# Redesigning an antibody against a WYL domain-containing protein

The target was a WYL domain-containing protein from Secundilactobacillus, possibly a single domain of it.

Target sequence: MLPGGKKINYKFRYWAYPQTALDKLPNSRVTHTYPDGSVDIEGADLGAQGALLWVLSQGKNLKVIRPQSLVDLVKANLKATLAFYEDDAE

Starting antibody Fv, numbered sequentially along each chain: VH: QVQLQQPGAELVKPGASVKLSCKASGYTFTIYLMNWVKQRPGQGLEWIGNILSLNGVTNYNERFKSKATLTVDTSSSTAYMQLSSLTSDDSAVYYCARGKGSGVPFAYWGQGTLVTVSA VL: EIVMTQAAPSVPVTPGESVSISCRSSKSLLDERGNTLLYWFLQRPGQSPQLLIYRVSNRLSGVPDRFSGSGSGTAFTLRISRVEAEDVGVYYCLQLLDSPATFGAGTKLELK

Here is the predicted structure of the unmutated complex.
């Protein structure tokens, strides 16, 4: 059950410079601006696996708003990654 | 160095419109959101809205949505605010302001344009 | 809409004294990233506002270290130690958590 070549339509909230995300995400657009200087970025036909890798690289500068399938992949990856380091505390 | 140049004053009649400019220099215009702020004489500050210079996406304070229209011209690195159907309540200083990197909004301000609406 | 309250409209001060200016918000200003989106500005007579403090306690480059910010949740304080004549003006707090961005009504610092 590998989510390899599936394409997604997405919405992110992005706190870094909008051009950084637009340069990485082909055919993406800013669709909303916030008072804190962050934006919403939307697009279509993004490969889910490539999206996951880039989203994880952004850390707290990016929140996936949709799709839920990408949210779930991000959560699962972060939980598994965190577990590597929590063994040191036990 | 970052500069935001605004004309000093505009004298206009009730019912007319005025288009205020904010000419940016010293940075890459398209990267940043531009904010607009109103200050009536002797009074506090009100946020009107912001606009992304890259593509013109706006967020308005609902209070100003029917009064103000924000636009950008990337070729001249200029942000604009048009005020319509002017009344004496629109007499104020109008500022443009820009952030400094991520998380430091309103770091740079224009000198403000005094709009005076009089018969 | 988040209401920002600066209870004191003015504060008289003697040069060399320390003063505190208070600001309260109608809800917590903590964002999803763990930042508290509260900002302090000074507007000197006849000038544009200038940013002093961002995200509660961070001084903008060039702001003297006699300015400090503190607070959390809904209650915030700007402290000015050893007030100087150039510190005269109106101090505003601003929240950027929710649209519309909203300023407090301002607190005027006046020399005695």
């Amino acid at each position: 059950m590998l989510p390899g070549g599936k394409k997604i339509n997405y919405k992110f909230r992005y706190w870094a410079y909008p051009q950084t995300a637009l340069d990485k995400l082909p055919n993406s657009r800013v669709t909303h601006t916030y008072p804190d200087g962050s934006v919403d970025i939307e697009g279509a036909d993004l490969g889910a696996q490539g999206a996951l890798l880039w989203v994880l690289s952004q850390g707290k500068n990016l929140k996936v708003i949709r799709p839920q399938s990408l949210v779930d992949l991000v959560k699962a990856n972060l939980k598994a990654t965190l577990a590597f380091y929590e063994d040191d505390a036990e | 160095q970052v500069q935001l140049q605004q004309p000093g004053a505009e004298l206009v009649k009730p019912g007319a419109s005025v288009k205020l400019s904010c000419k940016a220099s010293g940075y890459t215009f398209t990267i940043y959101l531009m904010n607009w702020v109103k200050q009536r004489p002797g009074q506090g500050l009100e946020w009107i809205g912001n606009i992304l210079s890259l593509n013109g996406v706006t967020n308005y304070n609902e209070r100003f949505k029917s009064k103000a229209t924000l636009t950008v011209d990337t070729s001249s690195s200029t942000a604009y605010m048009q005020l319509s159907s002017l009344t004496s309540d629109d007499s104020a200083v109008y500022y443009c302001a820009r952030g400094k990197g991520s998380g430091v909004p309103f770091a740079y301000w224009g000198q403000g344009t005094l709009v005076t609406v009089s018969a | 809409e988040i209401v920002m309250t600066q209870a004191a409209p003015s504060v008289p001060v003697t040069p060399g004294e320390s003063v505190s200016i208070s600001c309260r918000s109608s809800k917590s200003l903590l964002d999803e990233r763990g930042n508290t989106l509260l900002y302090w500005f000074l507007q000197r007579p006849g000038q544009s506002p200038q940013l002093l403090i961002y995200r509660v306690s961070n001084r903008l480059s060039g702001v003297p270290d006699r300015f400090s910010g503190s607070g959390s949740g809904t209650a915030f304080t700007l402290r000015i130690s050893r007030v100087e004549a150039e510190d005269v003006g109106v101090y505003y707090c601003l929240q950027l958590l929710d649209s519309p961005a909203t300023f407090g009504a301002g607190t005027k610092l006046e020399l005695k």

Every structure and effect described here came from a prediction model, and real binding may differ.

## Light-chain Glu32 to Tyr

Changing light-chain Glu32 to Tyr, in CDR-L1, was predicted to weaken binding. The glutamate had formed salt bridges with the target's Arg13 and Lys63. Tyrosine still leaned against Lys63 and also touched the target's Trp15, but it had no charge to offer the two basic side chains. The extra packing apparently could not repay the lost charge pairing, so the starting design remained the running best.

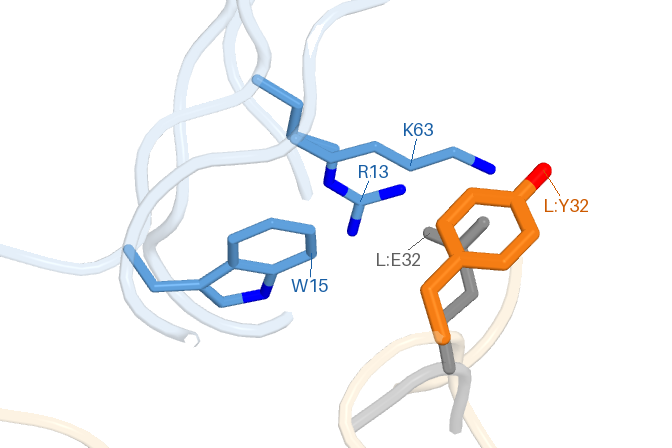
Light-chain Glu32 to Tyr near the target's Arg13, Trp15 and Lys63, with the old side chain in gray, the new one in orange and target residues in blue. Here and below, any dashes link polar atoms that lie close in one sampled model; the text goes by what most predictions agree on, which may be fewer bonds.

## Heavy-chain Leu52 to Met and Asn59 to Thr

This mutant combined heavy-chain Leu52 to Met with Asn59 to Thr, both in CDR-H2, and left predicted binding about the same. Leucine had rested on the target's Val30, while the longer methionine reached Pro18 as well. Threonine kept the asparagine's hydrogen bond to the backbone of the target's Thr33 and exchanged packing for another hydrogen bond to that residue. Nearby, heavy-chain Val57 lost contact with Thr33. Small gains and losses may have cancelled, and neither replacement was kept.

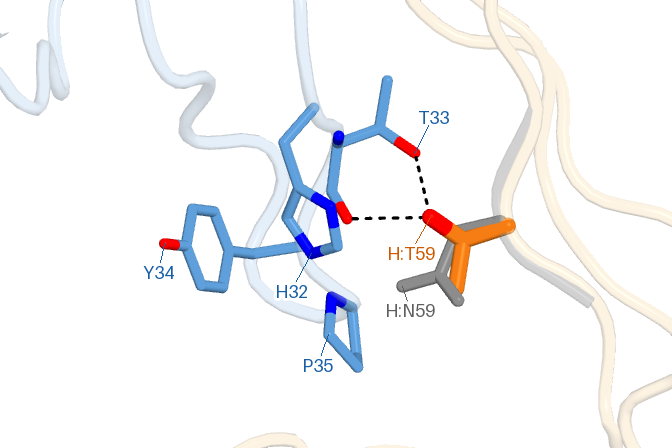
Heavy-chain Asn59 to Thr, shown with the target's His32, Thr33, Tyr34 and Pro35.

## Heavy-chain Gly101 to Ser and Gly103 to Tyr

Replacing heavy-chain Gly101 with Ser and Gly103 with Tyr made little difference to predicted binding. In this stretch of CDR-H3, position 101 only grazed the target's Tyr17 with either residue, and position 103 made no consistent contact, even as a large aromatic. The added side chains seemed to find nothing to hold, and the running best kept its glycines.

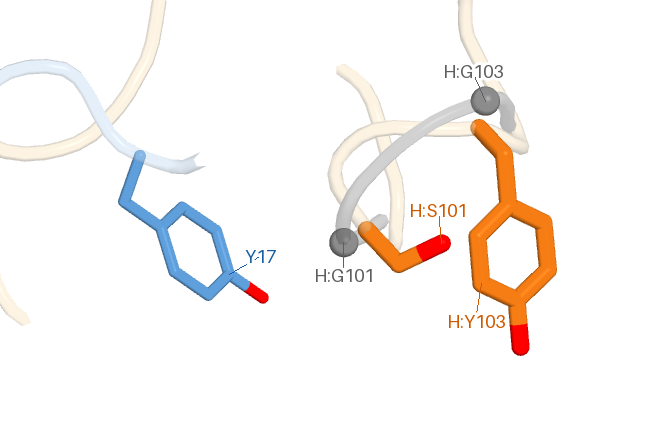
Heavy-chain Gly101 to Ser and Gly103 to Tyr, with the target's Tyr17.

## Heavy-chain Leu33 to Tyr

Heavy-chain Leu33 to Tyr, in CDR-H1, was expected to weaken binding. Leucine sat against the target's Thr33 and Gly37. Tyrosine retained those contacts, reached Val39 and hydrogen-bonded to the backbone of Gly37 and Ser38.

The contacts alone did not explain the setback. Perhaps the rigid ring fitted awkwardly, or burying its hydroxyl cost as much as the new bonds returned. Leucine stayed.

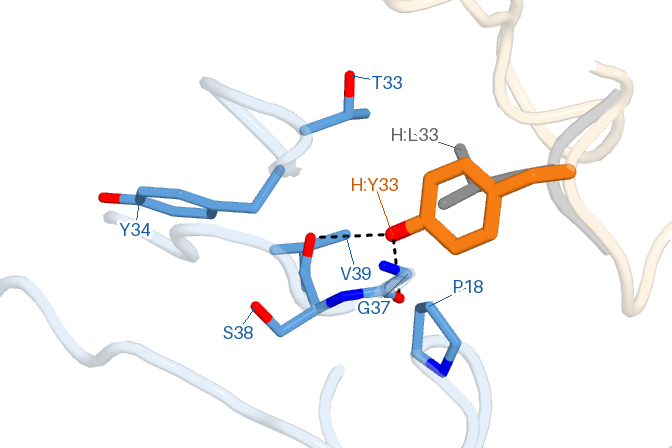
Heavy-chain Leu33 to Tyr among the target's Thr33, Gly37, Ser38 and Val39.

## Heavy-chain Ser102 to Pro

The model predicted that heavy-chain Ser102 to Pro would strengthen binding. This CDR-H3 serine had made a hydrogen bond to the backbone of the target's Trp15. Proline gave that up and settled against Ala16 and Tyr17 in the same target loop.

A proline ring offers a compact nonpolar surface that often pairs well with aromatics. It also restricts the backbone, which may have helped in a loop with a glycine on either side. This mutant became the running best.

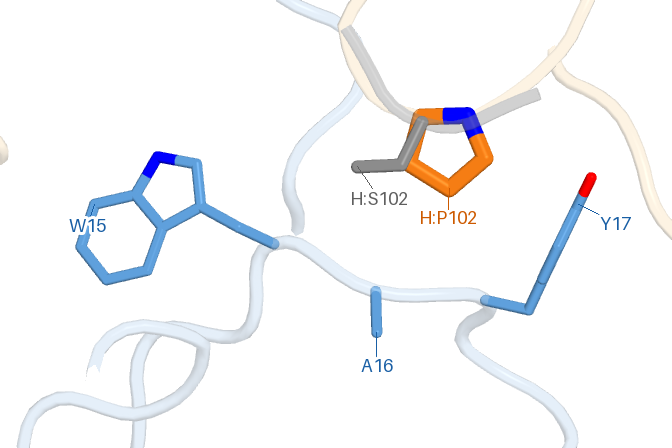
Heavy-chain Ser102 to Pro beside the target's Trp15, Ala16 and Tyr17.

## Heavy-chain Tyr32 to Met

With heavy-chain Tyr32 changed to Met, predicted binding was essentially unchanged. Both side chains lay against the target's Tyr17, suggesting that this CDR-H1 position could supply its contact without an aromatic ring. The replacement was not carried forward.

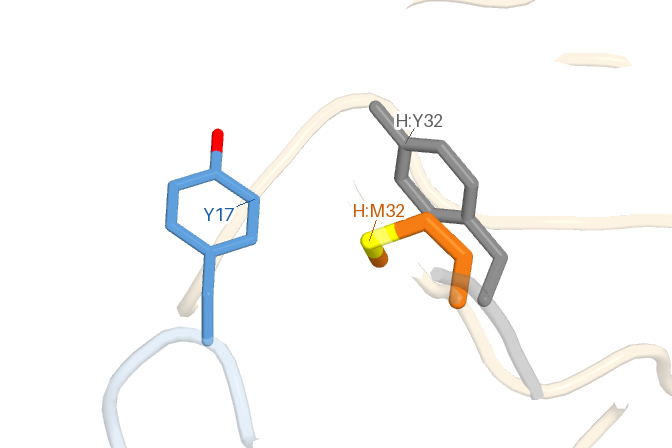
Heavy-chain Tyr32 to Met next to the target's Tyr17.

## Heavy-chain Asn59 to Ser

Heavy-chain Asn59 to Ser had no clear effect on predicted binding. Like threonine before it, serine preserved the hydrogen bond to the backbone of the target's Thr33 and made another to that residue in place of the asparagine's packing. The exchange appeared to be an even one, and the running best retained Asn59.

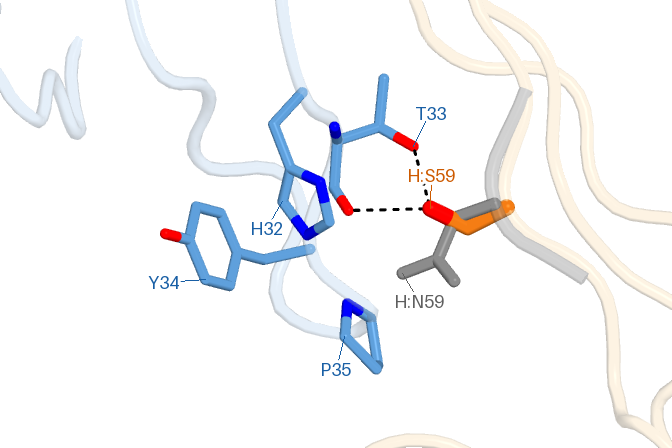
Heavy-chain Asn59 to Ser alongside the target's His32, Thr33, Tyr34 and Pro35.

## Heavy-chain Asn55 to Thr and light-chain Leu96 to Glu

Together, heavy-chain Asn55 to Thr and light-chain Leu96 to Glu were predicted to weaken binding. In CDR-H2, Asn55 had hydrogen-bonded to the backbone of the target's Val30, whereas threonine merely rested against that residue. In CDR-L3, glutamate kept the leucine's contacts with the target's Pro35 and Asp36, but put a negative charge beside the aspartate.

Heavy-chain Leu52 and Leu54 picked up contacts with the target's Pro18 and Gln19, respectively, without rescuing the mutant. The lost hydrogen bond, charge repulsion or both could have been responsible. Both replacements were dropped.

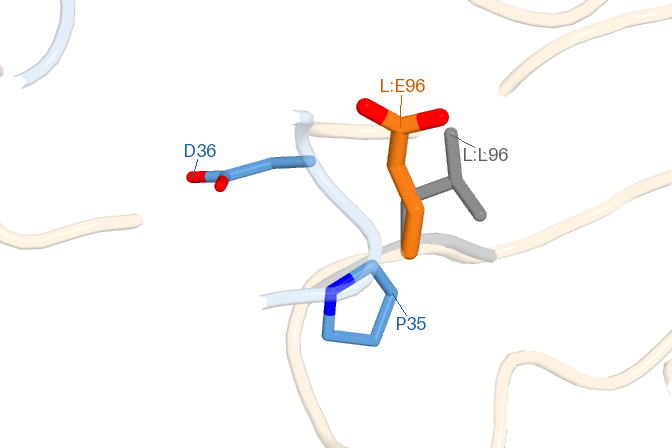
Light-chain Leu96 to Glu beside the target's Pro35 and Asp36.

## Heavy-chain Leu52 to Phe

Heavy-chain Leu52 to Phe was predicted to strengthen binding. Where leucine had touched only the target's Val30, phenylalanine spanned from that strand residue to Pro18 and Leu22 on a helix. Heavy-chain Val57 also shifted its contact from the target's Thr33 to Thr31.

The broad ring probably covered this hydrophobic patch more completely. Methionine, tried earlier with a second replacement, had reached Pro18 but not Leu22 and brought no clear gain. Phe52 joined Pro102 in the running best.

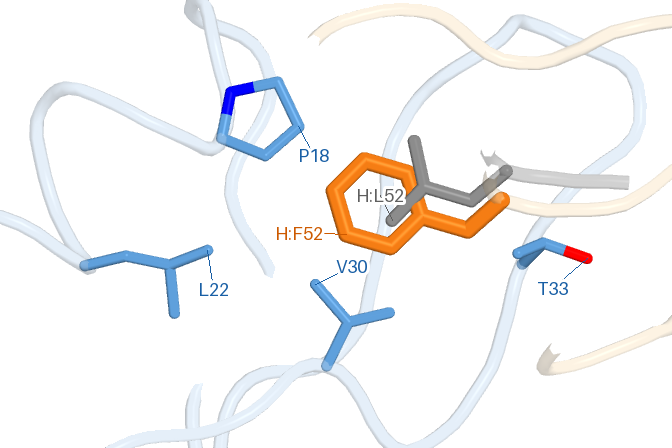
Heavy-chain Leu52 to Phe with the target's Pro18, Leu22, Val30 and Thr33.

## Heavy-chain Leu33 to Met

Predicted binding held steady when heavy-chain Leu33 became Met. Methionine reproduced the leucine's contacts with the target's Thr33 and Gly37. Set beside the tyrosine result, this suggested a site suited to a medium-sized, nonaromatic hydrophobic residue. The running best did not change.

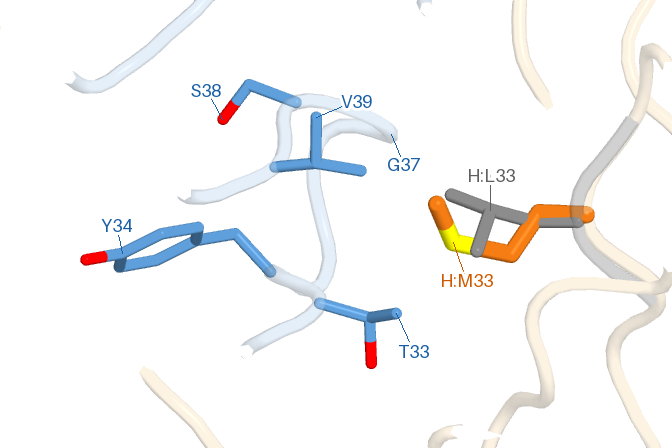
Heavy-chain Leu33 to Met near the target's Thr33, Gly37 and Val39.

## Heavy-chain Ile31 to Gly and Gly101 to Glu

Pairing heavy-chain Ile31 to Gly with Gly101 to Glu was expected to strengthen binding. In the running best, Ile31 of CDR-H1 lay against the target's Gln19. Glycine lost that contact and only brushed Pro18. Glu101, like the glycine it replaced, made just glancing contact with the target's Tyr17.

These contacts offered no clear explanation. Removing a branched hydrophobic side chain from beside a polar glutamine might have eased the fit, or either replacement might have altered its loop's shape. Neither was tested alone, so the credit belonged to the pair, and both entered the running best.

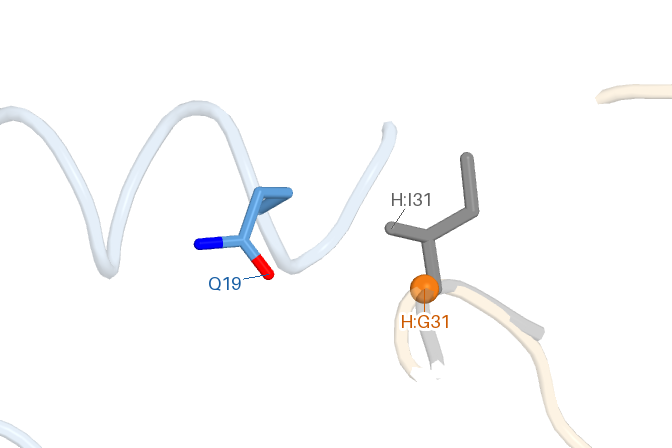
Heavy-chain Ile31 to Gly beside the target's Gln19.

## Light-chain Ser99 to Phe

For light-chain Ser99 to Phe, in CDR-L3, the prediction was weaker binding. Serine had touched the target's Pro35, and phenylalanine extended across Thr33 and Tyr34 too. Heavy-chain Phe52 gained packing against the target's Thr33, and heavy-chain Asn59 gained a hydrogen bond to it.

However, heavy-chain Asn50 lost its hydrogen bonds to the target's Thr33 and the backbone of Tyr34, while heavy-chain Tyr32 came away from the target's Tyr17. The bulky ring seemed to disturb contacts worth more than those it added, and the mutant was set aside.

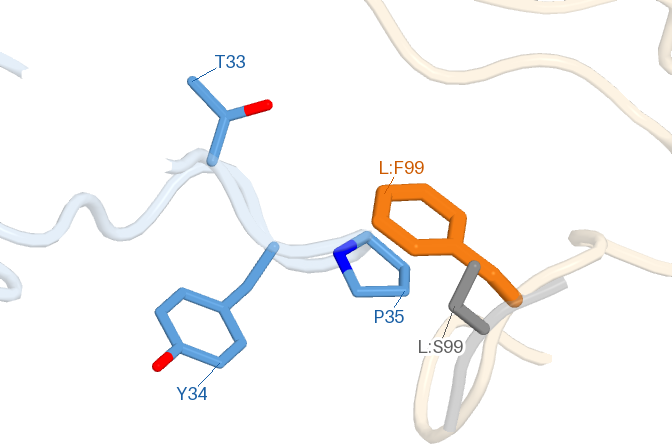
Light-chain Ser99 to Phe with the target's Thr33, Tyr34 and Pro35.

## Heavy-chain Pro102 to Ala

Heavy-chain Pro102 to Ala was predicted to weaken binding. The packing against the target's Ala16 and Tyr17 disappeared, leaving only a faint contact with Trp15. Since proline had now outperformed both serine and alanine, being small and nonpolar was apparently not enough. The ring's surface, its rigidity or both seemed to matter, and Pro102 was retained.

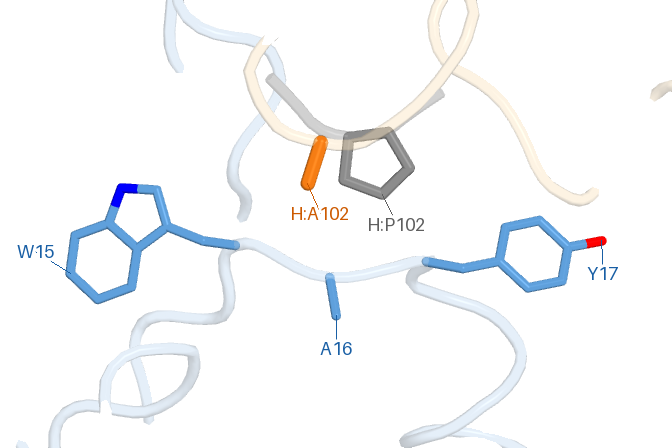
Heavy-chain Pro102 to Ala near the target's Trp15, Ala16 and Tyr17.

## Heavy-chain Val57 to Asp

Swapping heavy-chain Val57 for Asp weakened binding in the model. This CDR-H2 valine had lain along the target's Thr31 and His32. Aspartate touched Val30 and Thr31 and made a hydrogen bond to the backbone of His32, but found no salt bridge. Drawing a carboxylate out of water is costly, and the new bond may not have covered that cost. Valine remained in the running best.

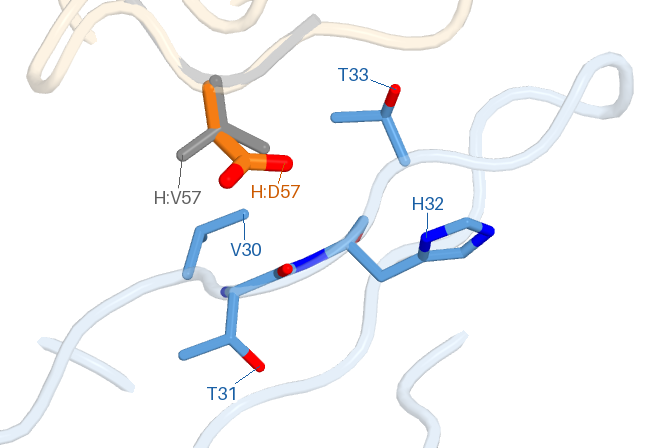
Heavy-chain Val57 to Asp along the target's Val30, Thr31, His32 and Thr33.

## Heavy-chain Phe52 to Leu and light-chain Leu96 to Thr

The mutant carrying heavy-chain Phe52 to Leu and light-chain Leu96 to Thr was computed to bind more weakly. Leu52 kept the target's Val30 but let go of Pro18 and Leu22, while Thr96 preserved the contacts with the target's Pro35 and Asp36. Heavy-chain Val57 moved from the target's Thr31 back to Thr33, and heavy-chain Trp47 gained a contact with Pro35.

Phenylalanine had already beaten leucine as a single replacement, so its removal probably explained at least part of the decline. The threonine's own effect remained unknown, and neither replacement was adopted.

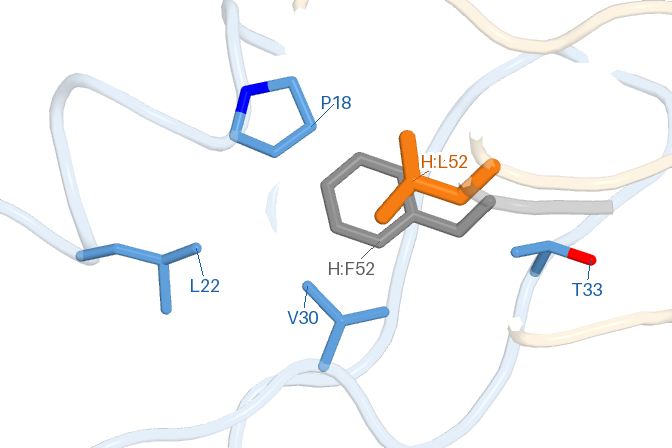
Heavy-chain Phe52 to Leu with the target's Pro18, Leu22, Val30 and Thr33.

## Heavy-chain Asn59 to Met

Heavy-chain Asn59 to Met left the binding prediction much as it was. Methionine gave up the hydrogen bond to the backbone of the target's Thr33 and lay against His32 and Thr33. That bond therefore looked dispensable, at least when packing took its place. Asn59 stayed.

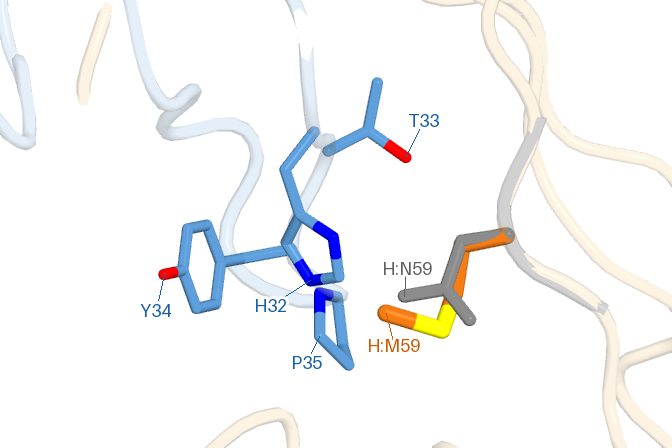
Heavy-chain Asn59 to Met beside the target's His32, Thr33, Tyr34 and Pro35.

## Light-chain Ser99 to Asp

Light-chain Ser99 to Asp was about neutral for predicted binding. Aspartate touched the target's Pro35 as serine had, though light-chain Glu32 lost a contact with the target's Trp15. Unlike phenylalanine, this short side chain left the hydrogen bonds of heavy-chain Asn50 intact, suggesting that size mattered more than charge here. The running best was unchanged.

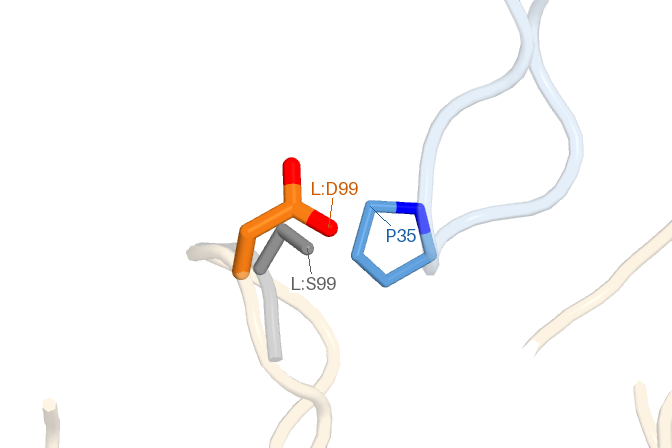
Light-chain Ser99 to Asp next to the target's Pro35.

## The resulting design

The best design overall carried four heavy-chain replacements: Ile31 to Gly, Leu52 to Phe, Gly101 to Glu and Ser102 to Pro. It was predicted to bind far better than the starting antibody, with a confidently modelled interface.

Final sequences: VH: QVQLQQPGAELVKPGASVKLSCKASGYTFTGYLMNWVKQRPGQGLEWIGNIFSLNGVTNYNERFKSKATLTVDTSSSTAYMQLSSLTSDDSAVYYCARGKEPGVPFAYWGQGTLVTVSA VL: EIVMTQAAPSVPVTPGESVSISCRSSKSLLDERGNTLLYWFLQRPGQSPQLLIYRVSNRLSGVPDRFSGSGSGTAFTLRISRVEAEDVGVYYCLQLLDSPATFGAGTKLELK

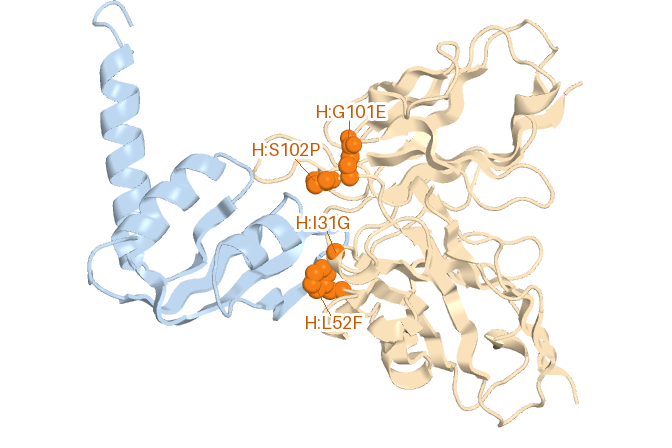
The whole final complex, with the target in pale blue, the antibody in pale orange and side chains that differ from the start as orange spheres.

## What this target wants from a binder

The predictions favored shaped hydrophobic contacts at two sites: a phenylalanine at heavy-chain 52 across the target's Pro18, Leu22 and Val30, and a proline at heavy-chain 102 against its Ala16 and Tyr17. They also favored an acid at light-chain 32, facing the target's Arg13 and Lys63. Heavy-chain Gly31 and Glu101 helped as a pair, for unclear reasons.

Along the target's stretch from Val30 to Gly37, the model preferred leucine or methionine at heavy-chain 33, valine over aspartate at heavy-chain 57 and a small residue at light-chain 99. The hydrogen bonds of heavy-chain Asn50 looked worth protecting, though that residue was never replaced. Light-chain Arg33, also untested, held the target's Trp15, Lys60 and Asn61. Heavy-chain Asn55 and light-chain Leu96 were changed only in unsuccessful pairs, so keeping them was the cautious choice. Heavy-chain 32 tolerated methionine, and heavy-chain 59 accepted both polar and nonpolar side chains.

The predictions argued against large aromatics at heavy-chain 33 and light-chain 99, against an unpaired charge at heavy-chain 57, and against trading the light-chain salt bridges for packing. Several mutants touched more of the target yet were expected to bind less well, so a new contact had to be weighed against its fit and whatever it displaced.